# Mutations in a nanobody designed against an acyl-CoA-binding protein-like target

The target is the acyl-CoA-binding protein-like sequence from Eleutherodactylus coqui.

Target: MAEAAFQRAKELVRQLRCKPSDVVEVEFNALVKQAHLGNVNTKRPPLRELLARLEWDAWKRLEGTSQSDAMIRCINMAEELRLKDCKP

Starting nanobody (numbered sequentially along the chain): EVQLVESGGGLVQPGGSLRLSCAASGRWSSVKLLGWFRQAPGKGRELVASILRSAPQTYYPDSVEGRFTISRDNAKRMVYLQMNSLRAEDTAVYYCAADSRSPGAPPSYYWGQGTQVTVSS

In silico complex, binder last:
């Protein structure tokens, strides 16, 4: 149940007509990683890799969030983004 | 689908300064990372500065740290490279670059045409 809704949430965000802000995108992708993989399990990327470091740091900040809680947060966030998509 | 146009290159004496500009058009919102690369004759392209589009973090290799500063103006869709204390070894074609890779897609850089910087006494 939650897993099917989680998969729909990922696809919903991929299909948004108006791209969310970079901050929102990074937060959502970090929640997806926490939901899939749990806590961060890789080394922090080197300084040169600015984008990878930003993404890793966002995932690290979720350390301790259960996979089920991360799924729920993804589902809720996707719905919020759907409601705001390209709103005049 | 992002187009980049550099300007500001030229001839400058050692110790001098130069400011490069890069105007971006197209899908600016898809750009995650902006950078400047340079290529000296017979060498590969070398990253000299990068900046996140939506965050203040920057990166410089040791060869230019303290002399070069990257900046951006998101409202104007401009990227800048301030180059100070220029040396002969900084002579190269400088390229503006934008990384617009989406999650799960291959890395994708868009490149400008390049602008020549020549440091000569």
């Amino acid at each position: 149940m939650a897993e099917a809704a989680f998969q729909r949430a990922k696809e919903l965000v991929r299909q948004l007509r108006c791209k969310p802000s970079d901050v929102v995108e990074v937060e959502f992708n970090a929640l997806v990683k926490q939901a899939h993989l749990g806590n961060v399990n890789t080394k922090r990327p080197p300084l040169r890799e600015l984008l990878a470091r930003l993404e890793w740091d966002a995932w690290k900040r979720l350390e301790g969030t259960s996979q089920s809680d991360a799924m729920i947060r993804c589902i809720n966030m996707a719905e919020e983004l759907r409601l705001k998509d390209c709103k005049p | 689908e992002v187009q980049l146009v550099e300007s500001g290159g030229g001839l400058v004496q050692p110790g001098g300064s130069l400011r490069l500009s890069c105007a971006a058009s197209g899908r600016w919102s898809s750009v995650k990372l902006l950078g400047w690369f340079r290529q000296a004759p017979g060498k590969g392209r070398e990253l000299v500065a990068s900046i996140l589009r939506s965050a203040p973090q920057t990166y410089y290799p040791d060869s230019v740290e303290g002399r070069f500063t990257i900046s951006r103006d998101n409202a104007k869709r401009m990227v800048y490279l301030q180059m100070n204390s220029l040396r002969a070894e900084d002579t190269a074609v400088y390229y503006c670059a934008a990384d617009s890779r989406s999650p799960g897609a291959p890395p994708s850089y868009y490149w400008g045409q390049g602008t020549q910087v020549t440091v000569s006494s």

All structures and binding outcomes described here are computed predictions, not measurements.

Round 1. L52F greatly reduces predicted binding relative to the starting design, which remains the baseline. Binder Leu52, in CDR2, rests against a hydrophobic patch formed by target Leu50, Leu51 and Leu54. The variant has no reliable bound pose. Since phenylalanine is also hydrophobic, the likely problem is shape: a rigid ring may not fit where the smaller, branched leucine does.

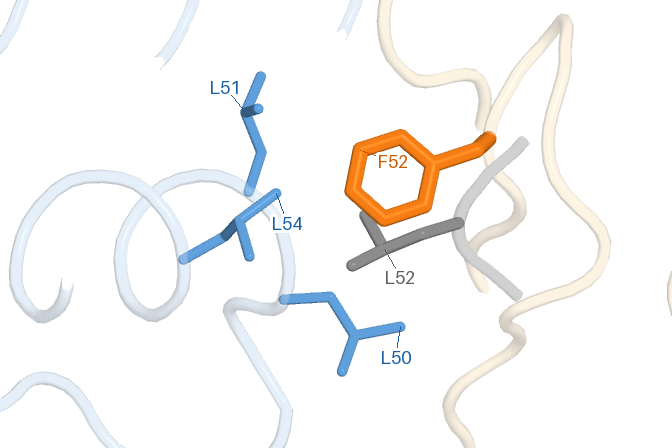
L52F near target Leu50, Leu51 and Leu54, with the old side chain in gray, the new one in orange and target residues in blue. Only one of the repeated predictions is pictured each time, with dashes for its possible hydrogen bonds; some don't hold up in repeat predictions, and the text doesn't count them.

Round 2. L33P/Y59V ranks far worse and is dropped. In the baseline, CDR1 Leu33 contacts target Leu50, and CDR2 Tyr59 lies against target Leu47, Arg48 and Leu50. The variant cannot be placed with confidence. Proline may distort the backbone and valine lacks the reach of tyrosine, but their effects cannot be separated.

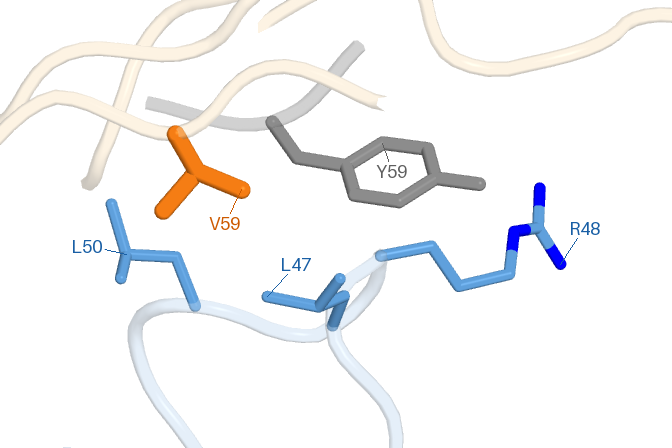
Y59V with target Leu47, Arg48 and Leu50.

Round 3. S30E/Y59R underperforms badly in silico and is also discarded. CDR1 Ser30 only grazes target Lys19, whereas binder Tyr59 is firmly part of the interface. No dependable pose emerges. One possible cause is that arginine replaces aromatic packing with a positive charge near target Arg48, although S30E may contribute.

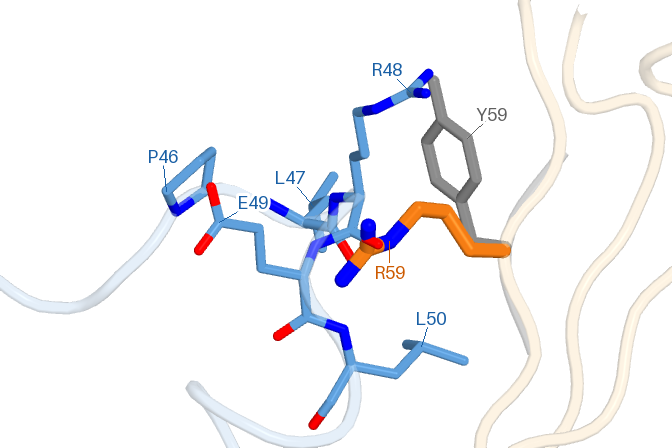
Y59R laid onto the baseline pose, near target Leu47, Arg48, Glu49 and Leu50.

Round 4. S29Q leaves predicted binding essentially unchanged, and the baseline stays. CDR1 Ser29 makes a backbone hydrogen bond to target Lys19, while the glutamine only brushes target Asp22. That hydrogen bond therefore appears to contribute little.

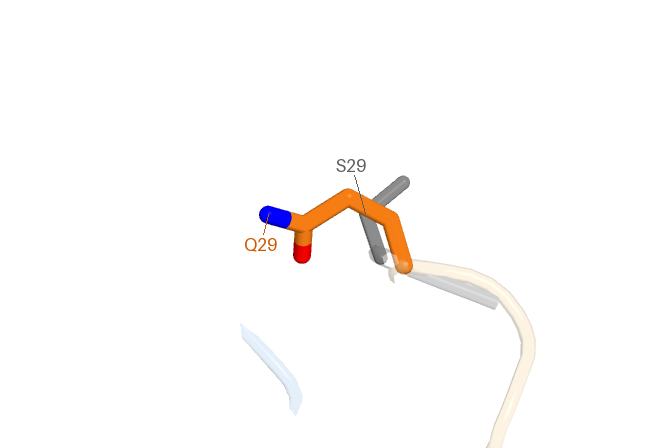
S29Q, with no target residue close enough to be drawn.

Round 5. T58I/S100T outperforms the baseline in silico and replaces it. CDR2 position 58 skims target Leu50 both before and after, and CDR3 position 100 has no persistent target contact in either form. The gains lie next door: binder Asp99 now contacts target Leu51, and binder Arg101 forms a salt bridge with target Glu55. An indirect effect on CDR3 conformation is plausible, but neither mutation can be credited alone.

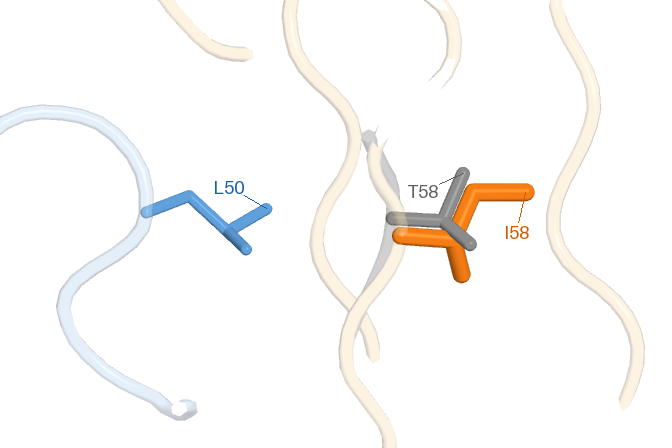
T58I beside target Leu50.

Round 6. With S50Y, predicted affinity falls sharply, so serine is kept. CDR2 Ser50 sits just within reach of target Arg48 and Leu50, and the tyrosine variant yields no credible complex. The space between the chains here is probably too small for an aromatic ring.

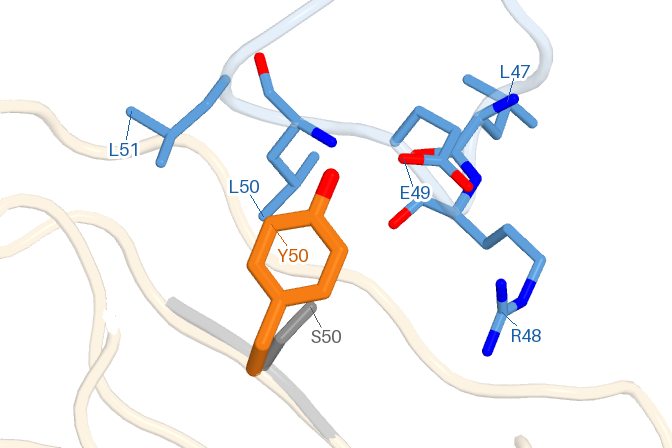
S50Y laid onto the baseline pose, near target Leu47, Arg48, Leu50 and Leu51.

Round 7. S54E/P103F ranks better and becomes the baseline. In CDR2, Ser54 hydrogen-bonds to target Asp22; the glutamate bonds to that residue's backbone and also reaches target Ser21, though it brings negative charges together. In CDR3, Pro103 contacts target Glu25, Asn29 and Glu55, while Phe103 covers target Asp22, Glu25, Val26 and Glu55. The contacts gained in round 5 disappear, as does the salt bridge from binder Lys32 to target Glu25. The new packing may outweigh these losses, but each mutation's share is unknown.

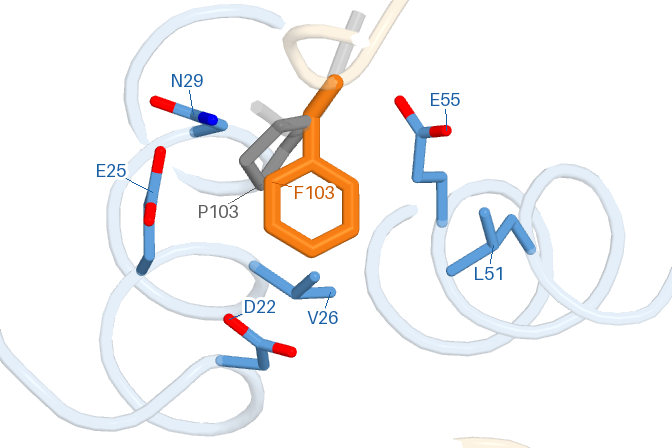
P103F among target Asp22, Glu25, Val26, Asn29 and Glu55.

Round 8. K32N/R53D makes the modelled interface deteriorate severely and is not retained. CDR1 Lys32 touches target Leu51, and CDR2 Arg53 forms a salt bridge with target Asp22. Both lie near the like-charged target Lys19, yet replacing them leaves no reliable pose. Any relief of that repulsion may be outweighed by lost contacts and by an aspartate facing target Asp22.

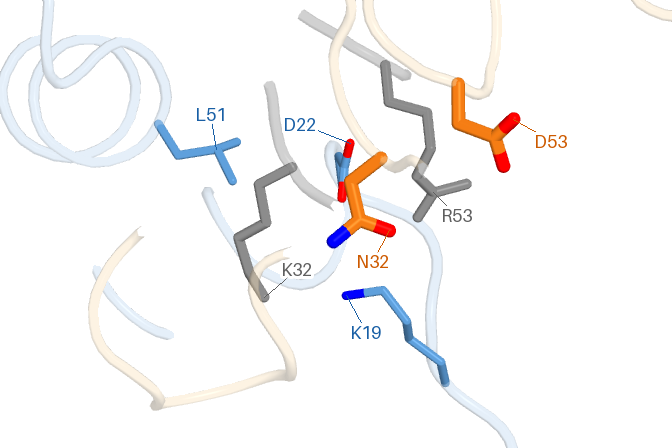
K32N/R53D with target Lys19, Asp22 and Leu51.

Round 9. Predicted binding is much reduced by V31T/D99E, and the baseline stands. CDR1 Val31 makes only marginal contact with target Asp22, as does CDR3 Asp99 with target Leu51. The variant has no well-defined binding mode, and these light contacts do not explain so large a loss.

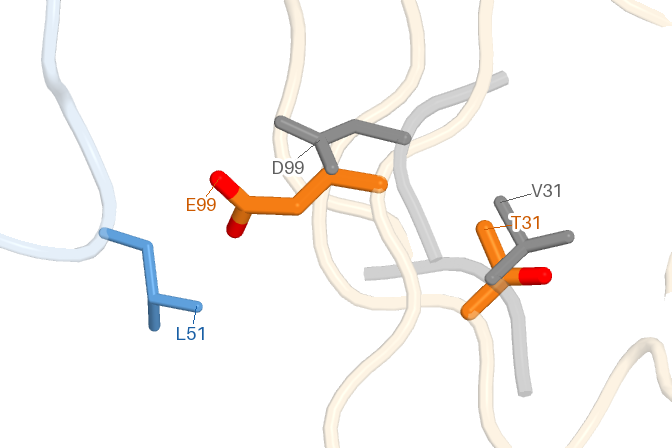
V31T/D99E with target Leu51.

Round 10. D99E/R101Y ranks far worse and is set aside. CDR3 Arg101 lies against target Leu51 in the baseline, with binder Asp99 at the edge of contact, and the variant again cannot be positioned reliably. D99E is shared with round 9, which suggests that the longer acid disturbs CDR3, although in both rounds another mutation could be responsible.

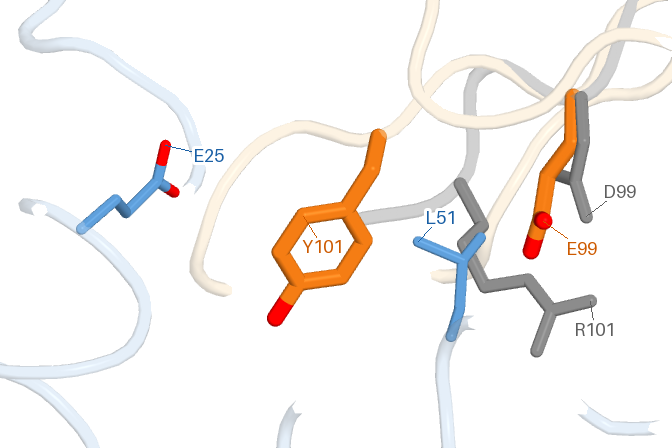
D99E/R101Y laid onto the baseline pose, near target Glu25 and Leu51.

Round 11. L52W/G104K underperforms by a wide margin in silico and is rejected. Binder Leu52 sits against target Leu50 and Leu51, and CDR3 Gly104 makes a backbone hydrogen bond to target Glu55. No trustworthy pose remains. Together with L52F, this suggests that aromatic bulk fits poorly at binder position 52, though losing a flexible glycine may also hurt.

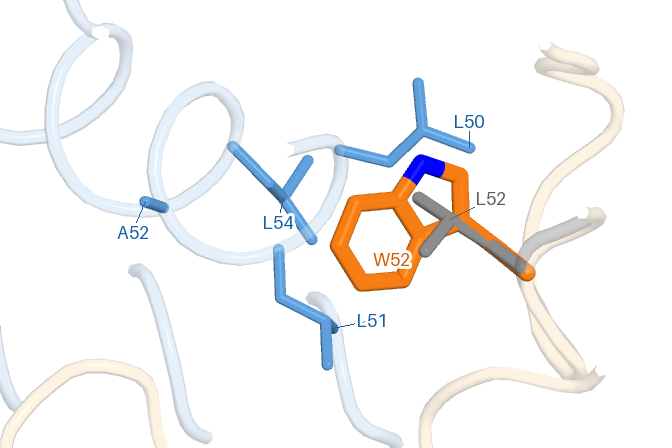
L52W laid onto the baseline pose, near target Leu50, Leu51, Ala52 and Leu54.

Round 12. S50N/R53Y ranks about level with the baseline and is not adopted. Binder Asn50 engages target Leu50 more fully than serine does and hydrogen-bonds to the backbone of target Arg48. Binder Tyr53 loses the salt bridge to target Asp22 and finds no lasting partner. Elsewhere, binder Lys32, Asp99 and Phe103 pick up target Glu25, Leu51 and Asn29, respectively. The gains and the loss may cancel.

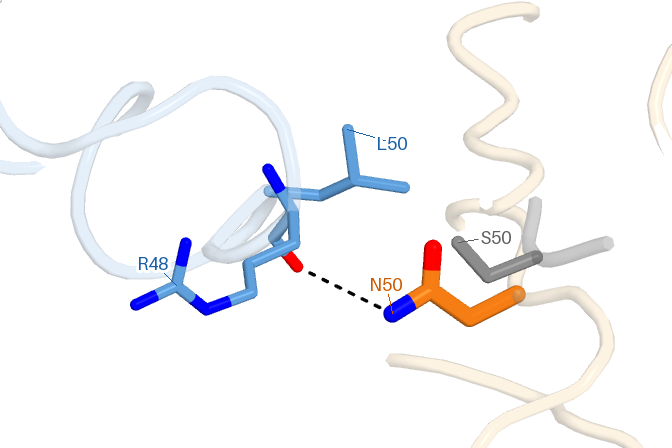
S50N with target Arg48 and Leu50.

Round 13. Predicted affinity falls with S29Q/F103I, so neither mutation is carried forward. Binder Gln29 gains a backbone hydrogen bond to target Lys19. Binder Ile103 gives up target Asp22 but adds Asn29 and Leu51, while binder Leu33 loses target Leu51. Because S29Q alone is neutral on the starting design, F103I is the likelier cause; a branched chain may cover this surface less well than a flat ring.

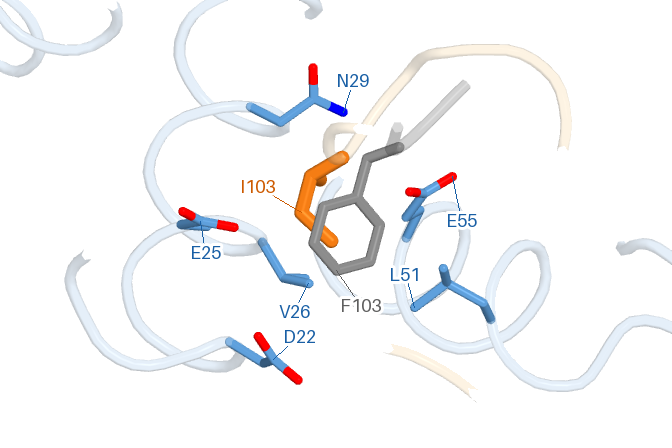
F103I among target Asp22, Glu25, Val26, Asn29, Leu51 and Glu55.

Round 14. K32R/L33F strongly reduces predicted binding, leaving the baseline in place. In CDR1, Lys32 contacts target Leu51, and Leu33 contacts target Leu50 and Leu51. The variant has no convincing bound arrangement. Charge and hydrophobicity are conserved, but both side chains grow, so crowding against the target leucines is a reasonable inference.

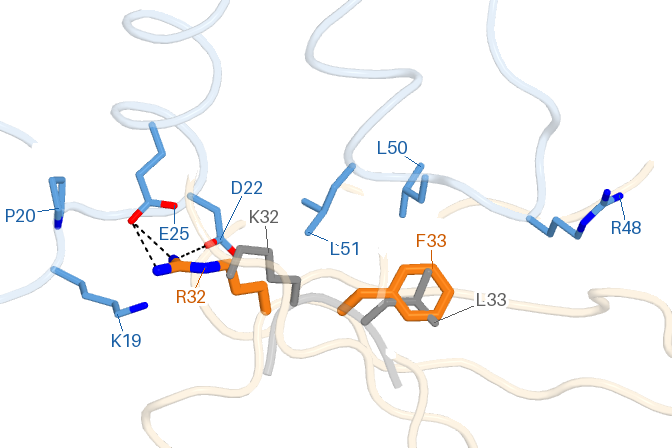
K32R/L33F with target Lys19, Asp22, Glu25, Leu50 and Leu51.

Round 15. With A55F the modelled interface improves, and this variant becomes the baseline. CDR2 Ala55 has no stable contact, whereas phenylalanine reaches target Asp22, Val23 and Leu54. The ring probably helps by covering hydrophobic surface across two helical segments. The salt bridges from binder Lys32 to target Glu25 and from binder Arg101 to target Glu55 also return, along with the contact between binder Asp99 and target Leu51.

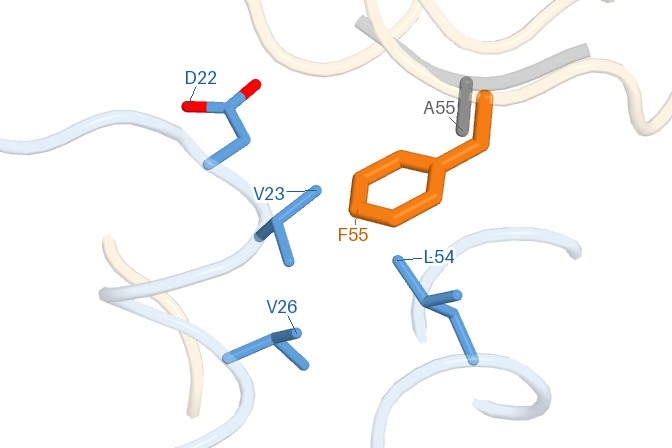
A55F with target Asp22, Val23, Val26 and Leu54.

Round 16. S50L/R101K ranks worse and is dropped. The new leucine sits against target Leu50, but binder Lys101 keeps neither the arginine's contact with target Leu51 nor its salt bridge to target Glu55. Binder Asp99 also loses target Leu51, and binder Phe103 trades target Asn29 and Leu54 for Leu51. Arginine's reach and flat guanidinium group may matter beyond its charge, although S50L could share the blame.

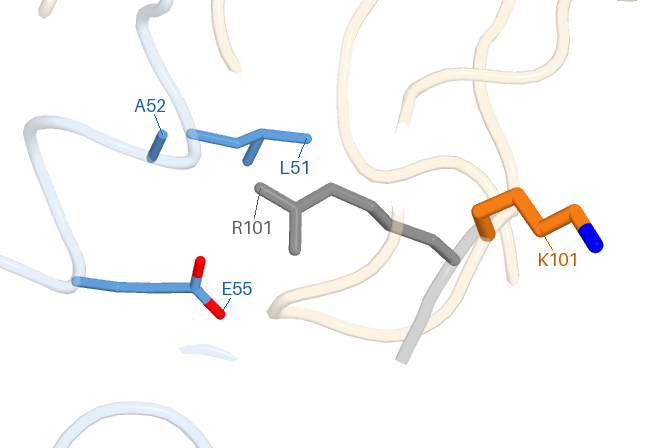
R101K with target Leu51, Ala52 and Glu55.

Round 17. F103N underperforms in silico, and phenylalanine stays. Binder Phe103 spans target Asp22, Glu25, Val26, Asn29, Leu54 and Glu55, of which the asparagine retains only Asn29. Binder Lys32 also loses target Asp22, and binder Leu33 and Asp99 lose target Leu51. As with F103I, the result suggests that a broad aromatic face suits this site and helps seat neighbouring residues.

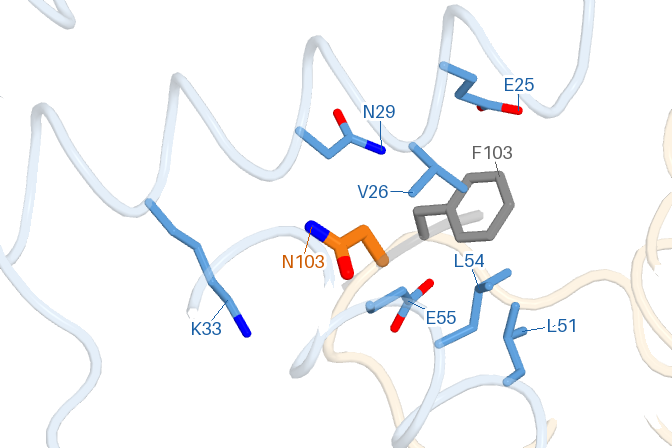
F103N among target Glu25, Val26, Asn29, Leu54 and Glu55.

The best design is the baseline from round 15, carrying S54E/A55F/T58I/S100T/P103F. It ranks far better than the starting nanobody, and its interface is predicted with confidence.

Final nanobody: EVQLVESGGGLVQPGGSLRLSCAASGRWSSVKLLGWFRQAPGKGRELVASILREFPQIYYPDSVEGRFTISRDNAKRMVYLQMNSLRAEDTAVYYCAADTRSFGAPPSYYWGQGTQVTVSS

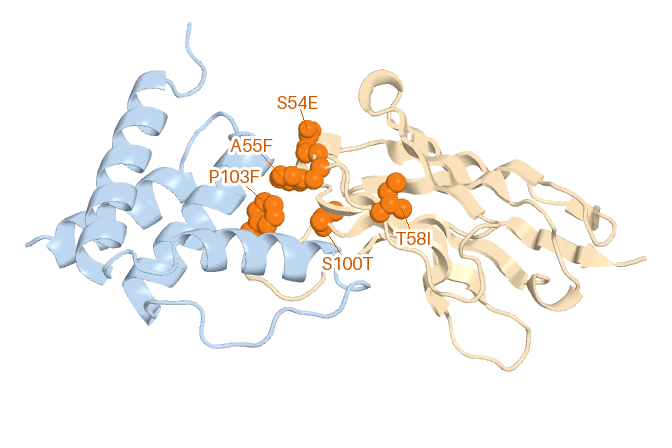
The final complex, with the target in pale blue, the binder in pale orange and side chains that differ from the start as orange spheres.

The predictions favor a binder that fits closely around target Leu50, Leu51 and Leu54. Medium-sized aliphatic side chains, binder Leu33 and Leu52, cover this patch, while binder Tyr59 extends the packing to target Leu47 and Arg48. Added aromatic rings are favored at binder positions 55 and 103, where they bridge from target Leu54 to the helix bearing Asp22, Val23 and Val26.

Around this core, the favored design pairs basic side chains with target acids: binder Lys32 with Glu25, binder Arg53 with Asp22 and binder Arg101 with Glu55, which also bonds to the backbone of binder Gly104. These salt bridges appear negotiable, since each is absent from some variant that matches or outranks its baseline. Binder Glu54, Ile58 and Thr100 are supported only as parts of paired mutations.

The predictions disfavor aromatic bulk at binder positions 50 and 52 and smaller replacements for Phe103. On the less certain evidence of paired mutations, they also argue against replacing binder Tyr59, Arg101 or Gly104, altering Lys32 or Leu33, placing an acid at position 53, or lengthening Asp99.